The target is the ATP synthase F1 complex delta/epsilon subunit N-terminal domain-containing protein.

Target sequence (residues cited without a prefix): MKLKVRIITPNGLFVDDKEYDSAYIQTTDGDMTILPMHAPIVSTLKIGTVTLADGSNKEHIHVHRGLVKIDANGIKIITERLYLVDDSGIRKETPAHL

Starting antibody Fv (H: for heavy and L: for light, each chain numbered sequentially): VH: QVQLQESGPGLVKPSETLSLTCTVSGFSIGNQFLHWVRQAPGKGLEWLGVIDGDGLSAYNTPFTSRLTISVDTSKNQFSLKLSSVTAADTAVYYCARSEDQALAHWGQGTLVTVSS VL: EIVLTQSPDFQSVTPKEKVTITCRASQSILDELHWYQQKPDQSPKLLIKHASTLMSGIPSRFSGSGSGTDFTLTINSLEAEDAATYYCQQSYEYPDTFGQGTKLEIK

Predicted starting complex, target first:
Amino acid sequence: MKLKVRIITPNGLFVDDKEYDSAYIQTTDGDMTILPMHAPIVSTLKIGTVTLADGSNKEHIHVHRGLVKIDANGIKIITERLYLVDDSGIRKETPAHL
Amino acid sequence: QVQLQESGPGLVKPSETLSLTCTVSGFSIGNQFLHWVRQAPGKGLEWLGVIDGDGLSAYNTPFTSRLTISVDTSKNQFSLKLSSVTAADTAVYYCARSEDQALAHWGQGTLVTVSS
Amino acid sequence: EIVLTQSPDFQSVTPKEKVTITCRASQSILDELHWYQQKPDQSPKLLIKHASTLMSGIPSRFSGSGSGTDFTLTINSLEAEDAATYYCQQSYEYPDTFGQGTKLEIK
């Protein structure tokens, strides 16, 4: 079972309903790992790294804050600024979408 | 040209609901971050909340029980409802659009007076 | 919530002098601080975003600096039209907050 992830910026869909095993997020209400079929949450993201895991592969996305909605269907993140970082937190080239 | 304009009644009675609409032109409000900010006479700026084009919102803490911000993408409008108003809610109300998290575009503001 | 404290609250300044206005955050906000100018009966106008980026159309006598908790807006040679109230605002996390404002008058 996979988690459907959508990440939206003013420039468009950065992640367009792609499937991952989990998402790690840092919210103003606490840090959490989101798995499929999660109970409903609406919160805000603080500045930090969103980590999307799919098997051994991870995508690390630095977000400059945002709005987040989680439910049984997946997770939606809306942010005005983001960029990719590597495993050490160093910024790397960020494509238009993942 | 990006423009935002507030509209709504300038006078609201205590305990009633203050209702304002911001009409936007020069851009579509989809994927945008839209804010309400107010300023009591002779006082500073107070951020009320933000909404995105999909209707997700965040409100300033004192207002979470009284404030609703909503969006109507078909009319290119977003709105504010503030319930149970008192004289302390008398202010100039501004709508604004952020770019890269800074409030780059502002409406002209509309004064709302709460009085019997 | 993040509190922004501006200094001074009020300043009366002679034309052509250098003016410095400070904004201190209650916690680190990195560079997520913005400066606005508001003249009487007008909407706020964005001058500087992200601590130091001057907006298009803003005179080069305006500059911003700082990161973390301490930020400065500088007007290098004050002009009469710069008489206004200046606000800092943070966008580091919701809710957004503003400083209390600094009113600048011409002597």

All structures and binding effects here are computed rather than measured, and the predictions may be mistaken.

## Mutant 1

H:Asp52→Arg/H:Ser98→Ile is expected to reduce affinity sharply. In the parent, H:Asp52 rests against Ile78 and H:Ser98 hydrogen-bonds to Glu80. The mutant cannot be placed reliably, so its contacts are unknown. Isoleucine has no hydroxyl to offer Glu80, and arginine brings a long, charged side chain to a hydrophobic spot; either could be responsible.

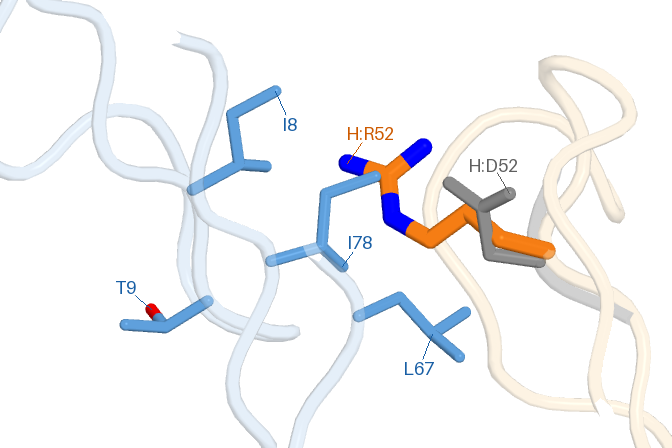
H:Asp52→Arg, with the old side chain in gray, the new one in orange, and target residues Ile8, Thr9, Leu67 and Ile78 in blue. Each close-up shows one of several predicted models, with close polar atoms joined by dashes; the text follows the consensus of the predictions, so the two can differ.

## Mutant 2

L:Ser91→Thr/L:Tyr94→Gly is also expected to reduce affinity greatly. L:Ser91 makes a backbone hydrogen bond with Arg65, while the L:Tyr94 ring lies across Thr44, Arg65, Gly66 and Leu67. Again there is no trustworthy model of the complex. Glycine removes the whole ring and may loosen CDR-L3, which makes it the likelier cause.

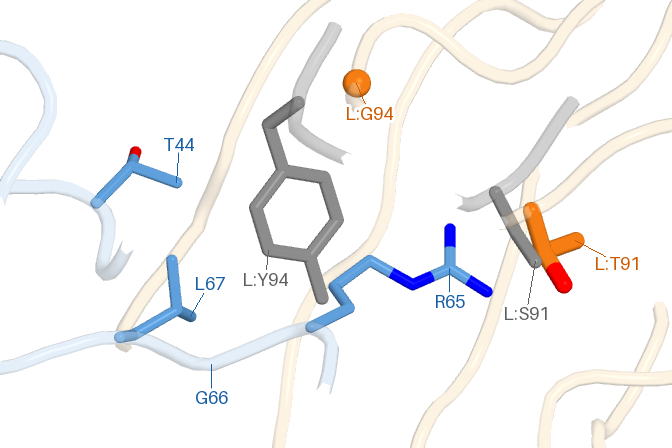
L:Ser91→Thr/L:Tyr94→Gly beside Thr44, Arg65, Gly66 and Leu67.

## Mutant 3

The pair H:Ala58→Arg/H:Glu99→Ala is expected to reduce affinity by a wide margin. Before and after, H:58 only grazes Thr44 and Leu67, and H:99 hardly reaches Glu80. Elsewhere, H:Gln101 loses its packing against Arg65, and L:Tyr94 against Gly66. The direct contacts do not explain so large an effect; the loops may be disturbed indirectly.

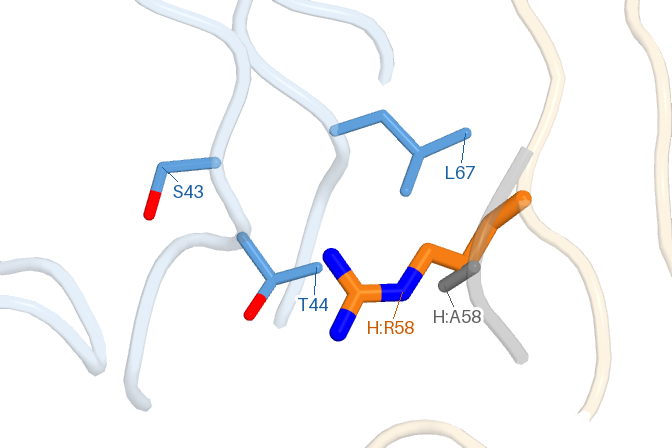
H:Ala58→Arg near Ser43, Thr44 and Leu67.

## Mutant 4

L:Leu30→Trp/L:Tyr92→Ala is expected to enhance affinity and becomes the parent. Where leucine only brushed Ile47, the broad indole lies against both Ile47 and His62, and the small L:Ala92 still reaches Ile47. Arg81 trades its salt bridge with H:Asp100 for one with L:Asp31 and gains packing from H:Gln101 and L:Glu32. The benefit could come from more surface at L:30, less bulk at L:92, or both.

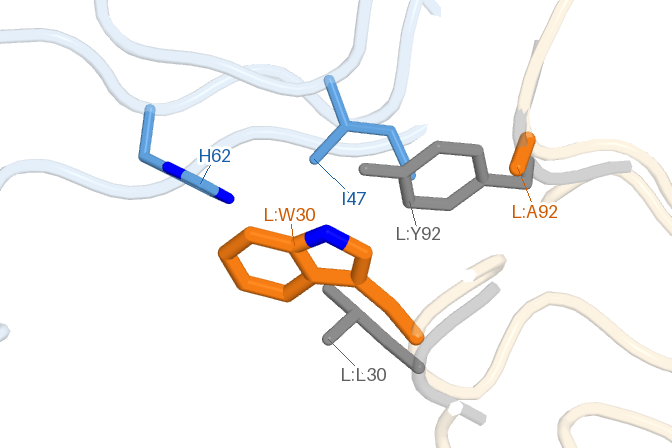
L:Leu30→Trp/L:Tyr92→Ala with Ile47 and His62.

## Mutant 5

We expect L:Glu32→Gly/L:Ala92→Leu to reduce affinity. L:Glu32 hydrogen-bonds to His64 and forms a salt bridge with Arg81, and glycine gives up both. CDR-H3 also loses packing against Arg65 and Arg81. Leucine simply keeps the Ile47 contact that alanine had, so the missing carboxylate is the more obvious explanation, though added bulk may contribute.

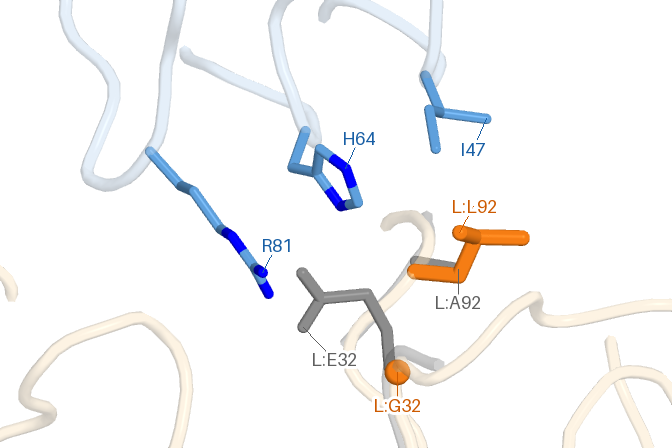
L:Glu32→Gly/L:Ala92→Leu with Ile47, His64 and Arg81.

## Mutant 6

H:Asp52→Asn/L:Asp96→Gly is expected to leave affinity about the same, and the parent stays. Asparagine meets Ile78 as aspartate did, suggesting that this contact needs no charge. Glycine forfeits the salt bridge to Arg65, and some packing around Glu80 and Arg81 goes too. New hydrogen bonds may compensate: one from H:Asn31 to the Thr9 backbone, and a backbone bond between H:Gln101 and Arg65.

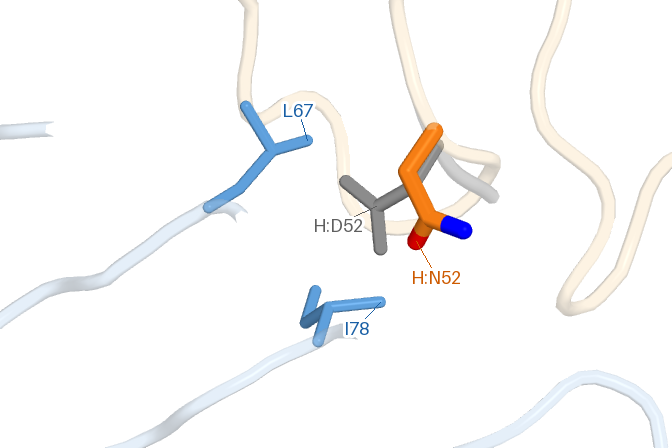
H:Asp52→Asn beside Leu67 and Ile78.

## Mutant 7

Little change in affinity is expected from H:Leu56→Ile/L:Ile29→Met, which is not kept. Either isomer at H:56 covers Leu67, Lys69 and Ile78, and L:29 remains at the fringe of Ile47. H:Asn31 shifts from Pro10 to Ile8, and L:Glu93 leaves Thr28. Both substitutions preserve hydrophobic character, which probably explains the tolerance.

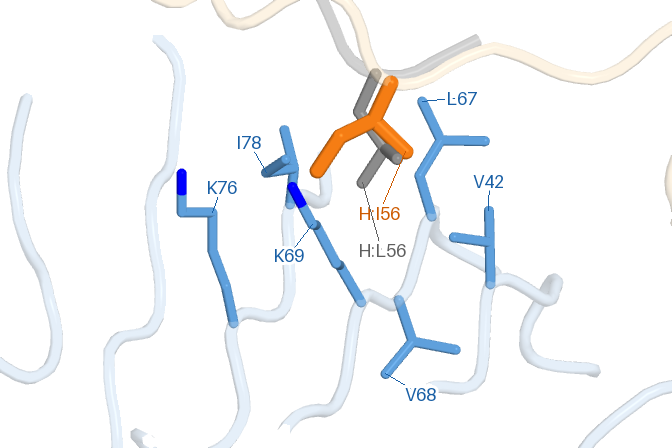
H:Leu56→Ile among Val42, Leu67, Val68, Lys69, Lys76 and Ile78.

## Mutant 8

With H:Gln101→Asp/L:Trp30→Glu, expected affinity holds roughly steady, and the parent is retained. Aspartate loses glutamine's hydrogen bond to the His64 backbone and gains a salt bridge with Arg65, but sits near the similarly charged Glu80. L:Glu30 keeps contact with Ile47 and hydrogen-bonds to His62, while L:Ala92 adds a backbone bond with Ile47. Gains and losses plausibly cancel.

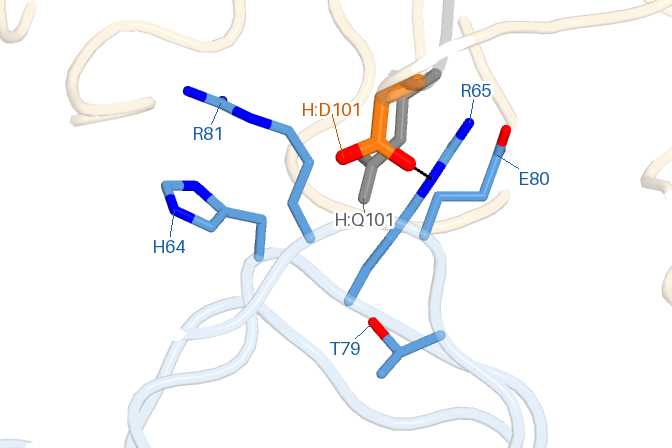
H:Gln101→Asp with His64, Arg65, Thr79, Glu80 and Arg81.

## Mutant 9

H:Gln101→Asn/L:Met55→Glu is expected to enhance affinity, and both substitutions are carried forward. The shorter amide keeps the bond to the His64 backbone and the packing against Arg81, although it touches fewer residues. Neither side chain at L:55 has lasting contact with the target, and L:His50 loses its hydrogen bond to Arg81. These contacts do not account for the improvement.

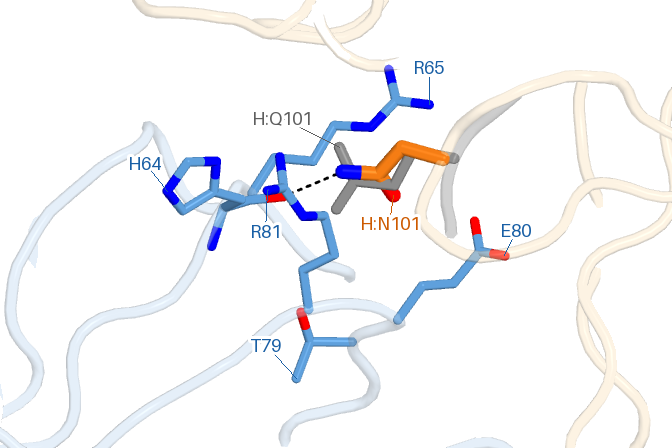
H:Gln101→Asn with His64, Arg65, Thr79, Glu80 and Arg81.

## Mutant 10

Shortening two side chains, L:Ile29→Val/L:Glu93→Asp, is expected to reduce affinity. Valine loses the faint contact with Ile47, and aspartate only skims Thr28 and Arg65, whereas glutamate lay against Thr28. Each substitution removes one carbon and preserves the chemistry, so reach may matter along this edge.

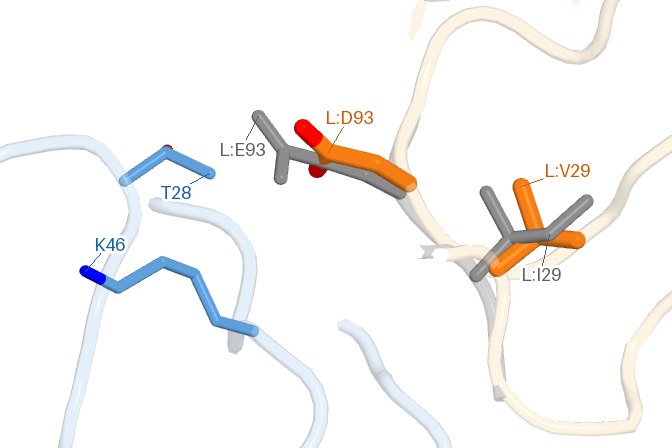
L:Ile29→Val/L:Glu93→Asp with Thr28 and Lys46.

## Mutant 11

We expect H:Asp52→Phe/L:Tyr94→Phe to enhance affinity, making it the new parent. H:Phe52 spans Ile8 as well as Ile78, and two isoleucines should suit a phenyl ring better than a carboxylate. L:Phe94 keeps Thr44, Arg65 and Leu67 and adds Gly66. H:Asn101 gains a backbone hydrogen bond with Glu80, while H:Asn31 leaves Pro10. The hydrophobic match at H:52 is an attractive explanation, but it is not tested alone.

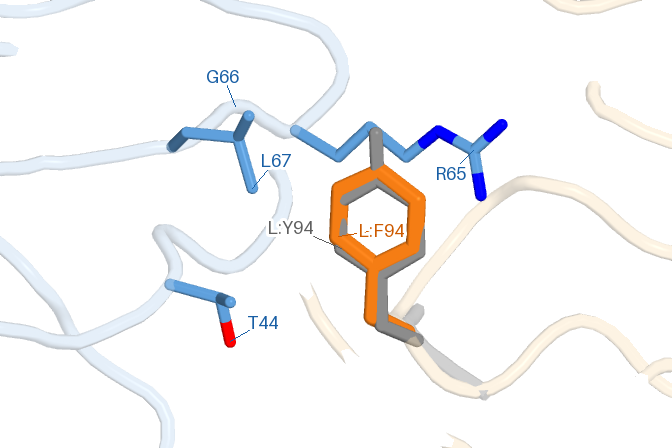
L:Tyr94→Phe beside Thr44, Arg65, Gly66 and Leu67.

## Mutant 12

H:Ser98→Arg/H:Asp100→His is expected to reduce affinity severely. Arginine replaces serine's hydrogen bond to Glu80 with a salt bridge, but brings its positive charge close to Arg65. Histidine exchanges packing against Arg81 for a backbone bond with Glu80, and H:Asn101 loses its bond to His64. Repulsion and crowding probably outweigh the new ion pair.

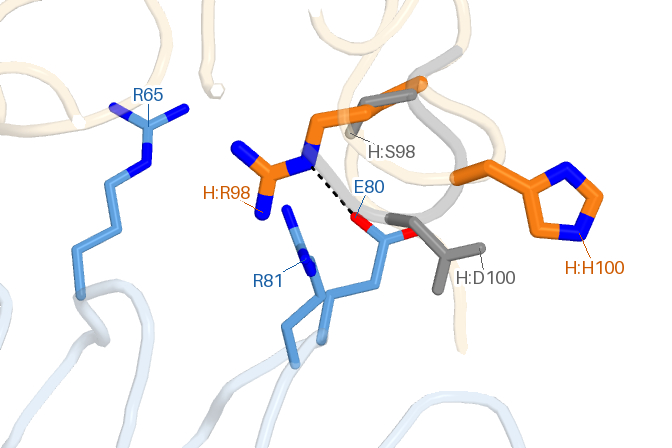
H:Ser98→Arg/H:Asp100→His with Arg65, Glu80 and Arg81.

## Mutant 13

Restoring two starting residues, H:Asn101→Gln/L:Ala92→Tyr, is expected to reduce affinity. Glutamine hydrogen-bonds to the His64 backbone and to Glu80, and tyrosine meets Ile47 as alanine did. The losses appear nearby: H:Ser98 lets go of Glu80, and Arg81 loses both H:Asp100 packing and the L:Asp31 salt bridge. The larger side chains may push this polar network out of register.

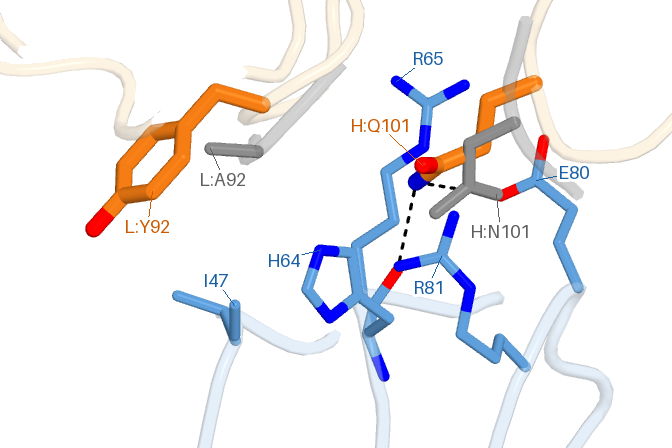
H:Asn101→Gln/L:Ala92→Tyr with Ile47, His64, Arg65, Glu80 and Arg81.

## Mutant 14

H:Ser98→Lys/L:Glu93→His is expected to reduce affinity greatly. Lysine lies against Glu80 without serine's hydrogen bond and, like arginine, puts a positive charge beside Arg65. Histidine contacts Ile47 in place of Thr28 and Lys46. Backbone bonds between H:Asn101 and Glu80 and between L:Ser91 and Arg65 also disappear. Together with mutant 12, this suggests that H:98 is a poor place for a long cation.

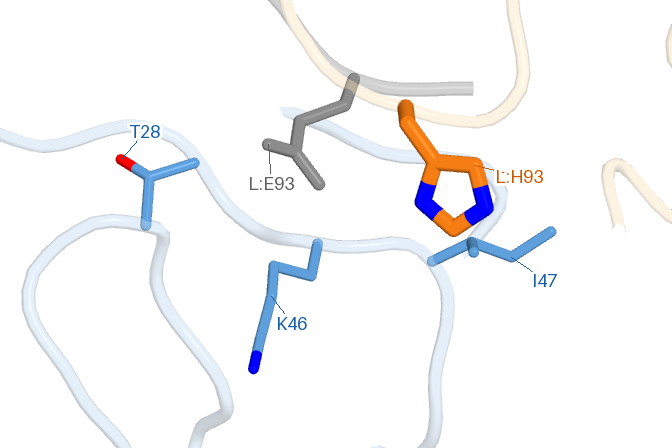
L:Glu93→His near Thr28, Lys46 and Ile47.

## Mutant 15

A large reduction in affinity is expected from L:Trp30→Asp/L:Ala92→Tyr. Aspartate only grazes Ile47, giving up the indole's coverage of Ile47 and His62, while tyrosine adds no new partner. H:Asn101 loses its bond to His64, and L:Glu93 comes away from Thr28 and Lys46. Either the missing indole or the bulk at L:92 could underlie these changes.

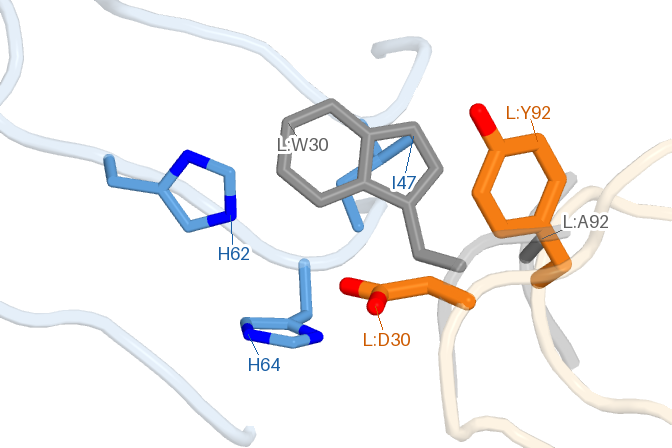
L:Trp30→Asp/L:Ala92→Tyr with Ile47, His62 and His64.

## Mutant 16

L:Glu32→Asp/L:Phe94→Leu is expected to reduce affinity. The shorter acid retains the His64 hydrogen bond and Arg81 salt bridge, though it no longer packs against Arg81. Leucine holds Thr44 and Arg65 but misses Gly66 and Leu67, suggesting that a flat ring covers this strand better. New hydrogen bonds from H:Asn101 to Arg65 and between the L:Ala92 and Ile47 backbones apparently do not compensate.

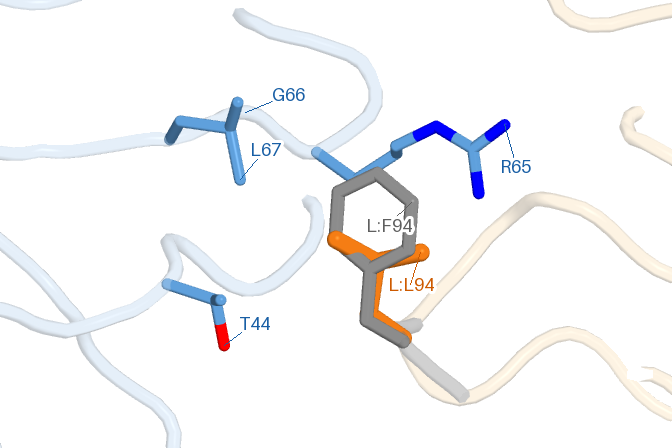
L:Phe94→Leu beside Thr44, Arg65, Gly66 and Leu67.

## Mutant 17

L:Trp30→Asp/L:Phe94→Tyr is expected to leave affinity essentially unchanged and is not adopted. Tyrosine covers the same residues as phenylalanine. Aspartate again gives up the indole's packing, merely brushing Ile47 and His64, while H:Phe33 picks up Pro10. Tryptophan thus looks dispensable here, which points to L:Tyr92, alone or combined with L:Asp30, as the likelier problem in mutant 15.

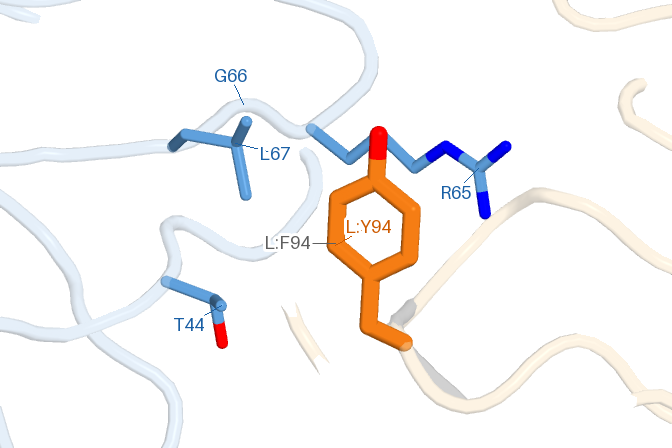
L:Phe94→Tyr beside Thr44, Arg65, Gly66 and Leu67.

## Mutant 18

No appreciable shift in affinity is expected for H:Asp100→Ile/L:Ile29→Thr, so the parent stands. Isoleucine keeps contact with Arg81 and adds a backbone bond with Glu80, and threonine stays marginal to Ile47. H:Asn101 and L:Glu32 lose packing against Arg81, as does L:Glu93 against Lys46. The parent's H:Asp100 makes no salt bridge, which may be why its charge can be spared.

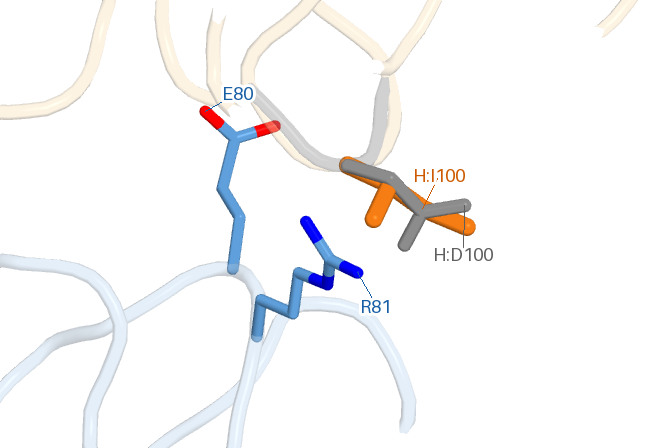
H:Asp100→Ile with Glu80 and Arg81.

## What the predictions favor

The best design is mutant 11, which carries H:Asp52→Phe/H:Gln101→Asn/L:Leu30→Trp/L:Met55→Glu/L:Tyr92→Ala/L:Tyr94→Phe. Together these are expected to enhance affinity greatly over the start, and the interface is modelled with confidence.

Its sequence: VH: QVQLQESGPGLVKPSETLSLTCTVSGFSIGNQFLHWVRQAPGKGLEWLGVIFGDGLSAYNTPFTSRLTISVDTSKNQFSLKLSSVTAADTAVYYCARSEDNALAHWGQGTLVTVSS VL: EIVLTQSPDFQSVTPKEKVTITCRASQSIWDELHWYQQKPDQSPKLLIKHASTLESGIPSRFSGSGSGTDFTLTINSLEAEDAATYYCQQSAEFPDTFGQGTKLEIK

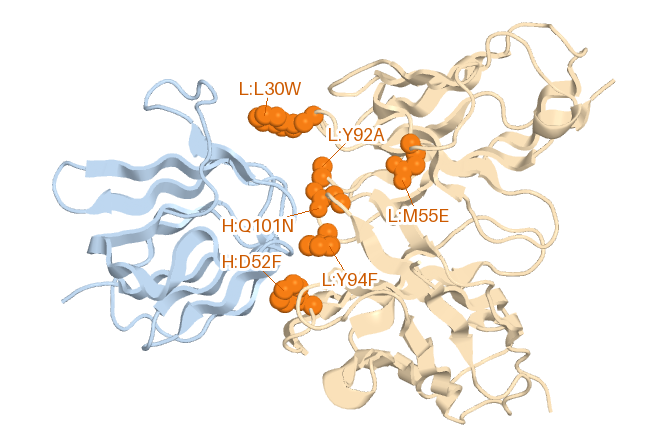
The final complex, with the target in pale blue, the binder in pale orange, and side chains that differ from the start as orange spheres.

Since substitutions come in pairs, preferences at single positions remain inferences. Over the target's strands, the predictions favor hydrophobic cover: H:Phe33 and leucine or isoleucine at H:56 on Leu67 and Ile78, H:Phe52 on Ile8 and Ile78, and phenylalanine or tyrosine at L:94 across Thr44 and Arg65 to Leu67. H:Asp54 borders this patch with a salt bridge to Lys76.

Around His64, Arg65, Glu80 and Arg81, they favor compact, neutral hydrogen-bonding residues, H:Ser98 and H:Asn101, with the acids L:Asp31 and L:Glu32 facing Arg81. L:Asp96 pairs with Arg65, although it and H:Asp100 appear replaceable. Near Ile47 and Thr28, the preferred combination is a small L:Ala92 and a full-length L:Glu93; L:Trp30 adds packing, but acids can be tolerated there.

The changes to avoid are those that accompany predicted losses: long positive side chains at H:98, bulk at L:92, removal of the ring at L:94, and trimming of the glutamate at L:32.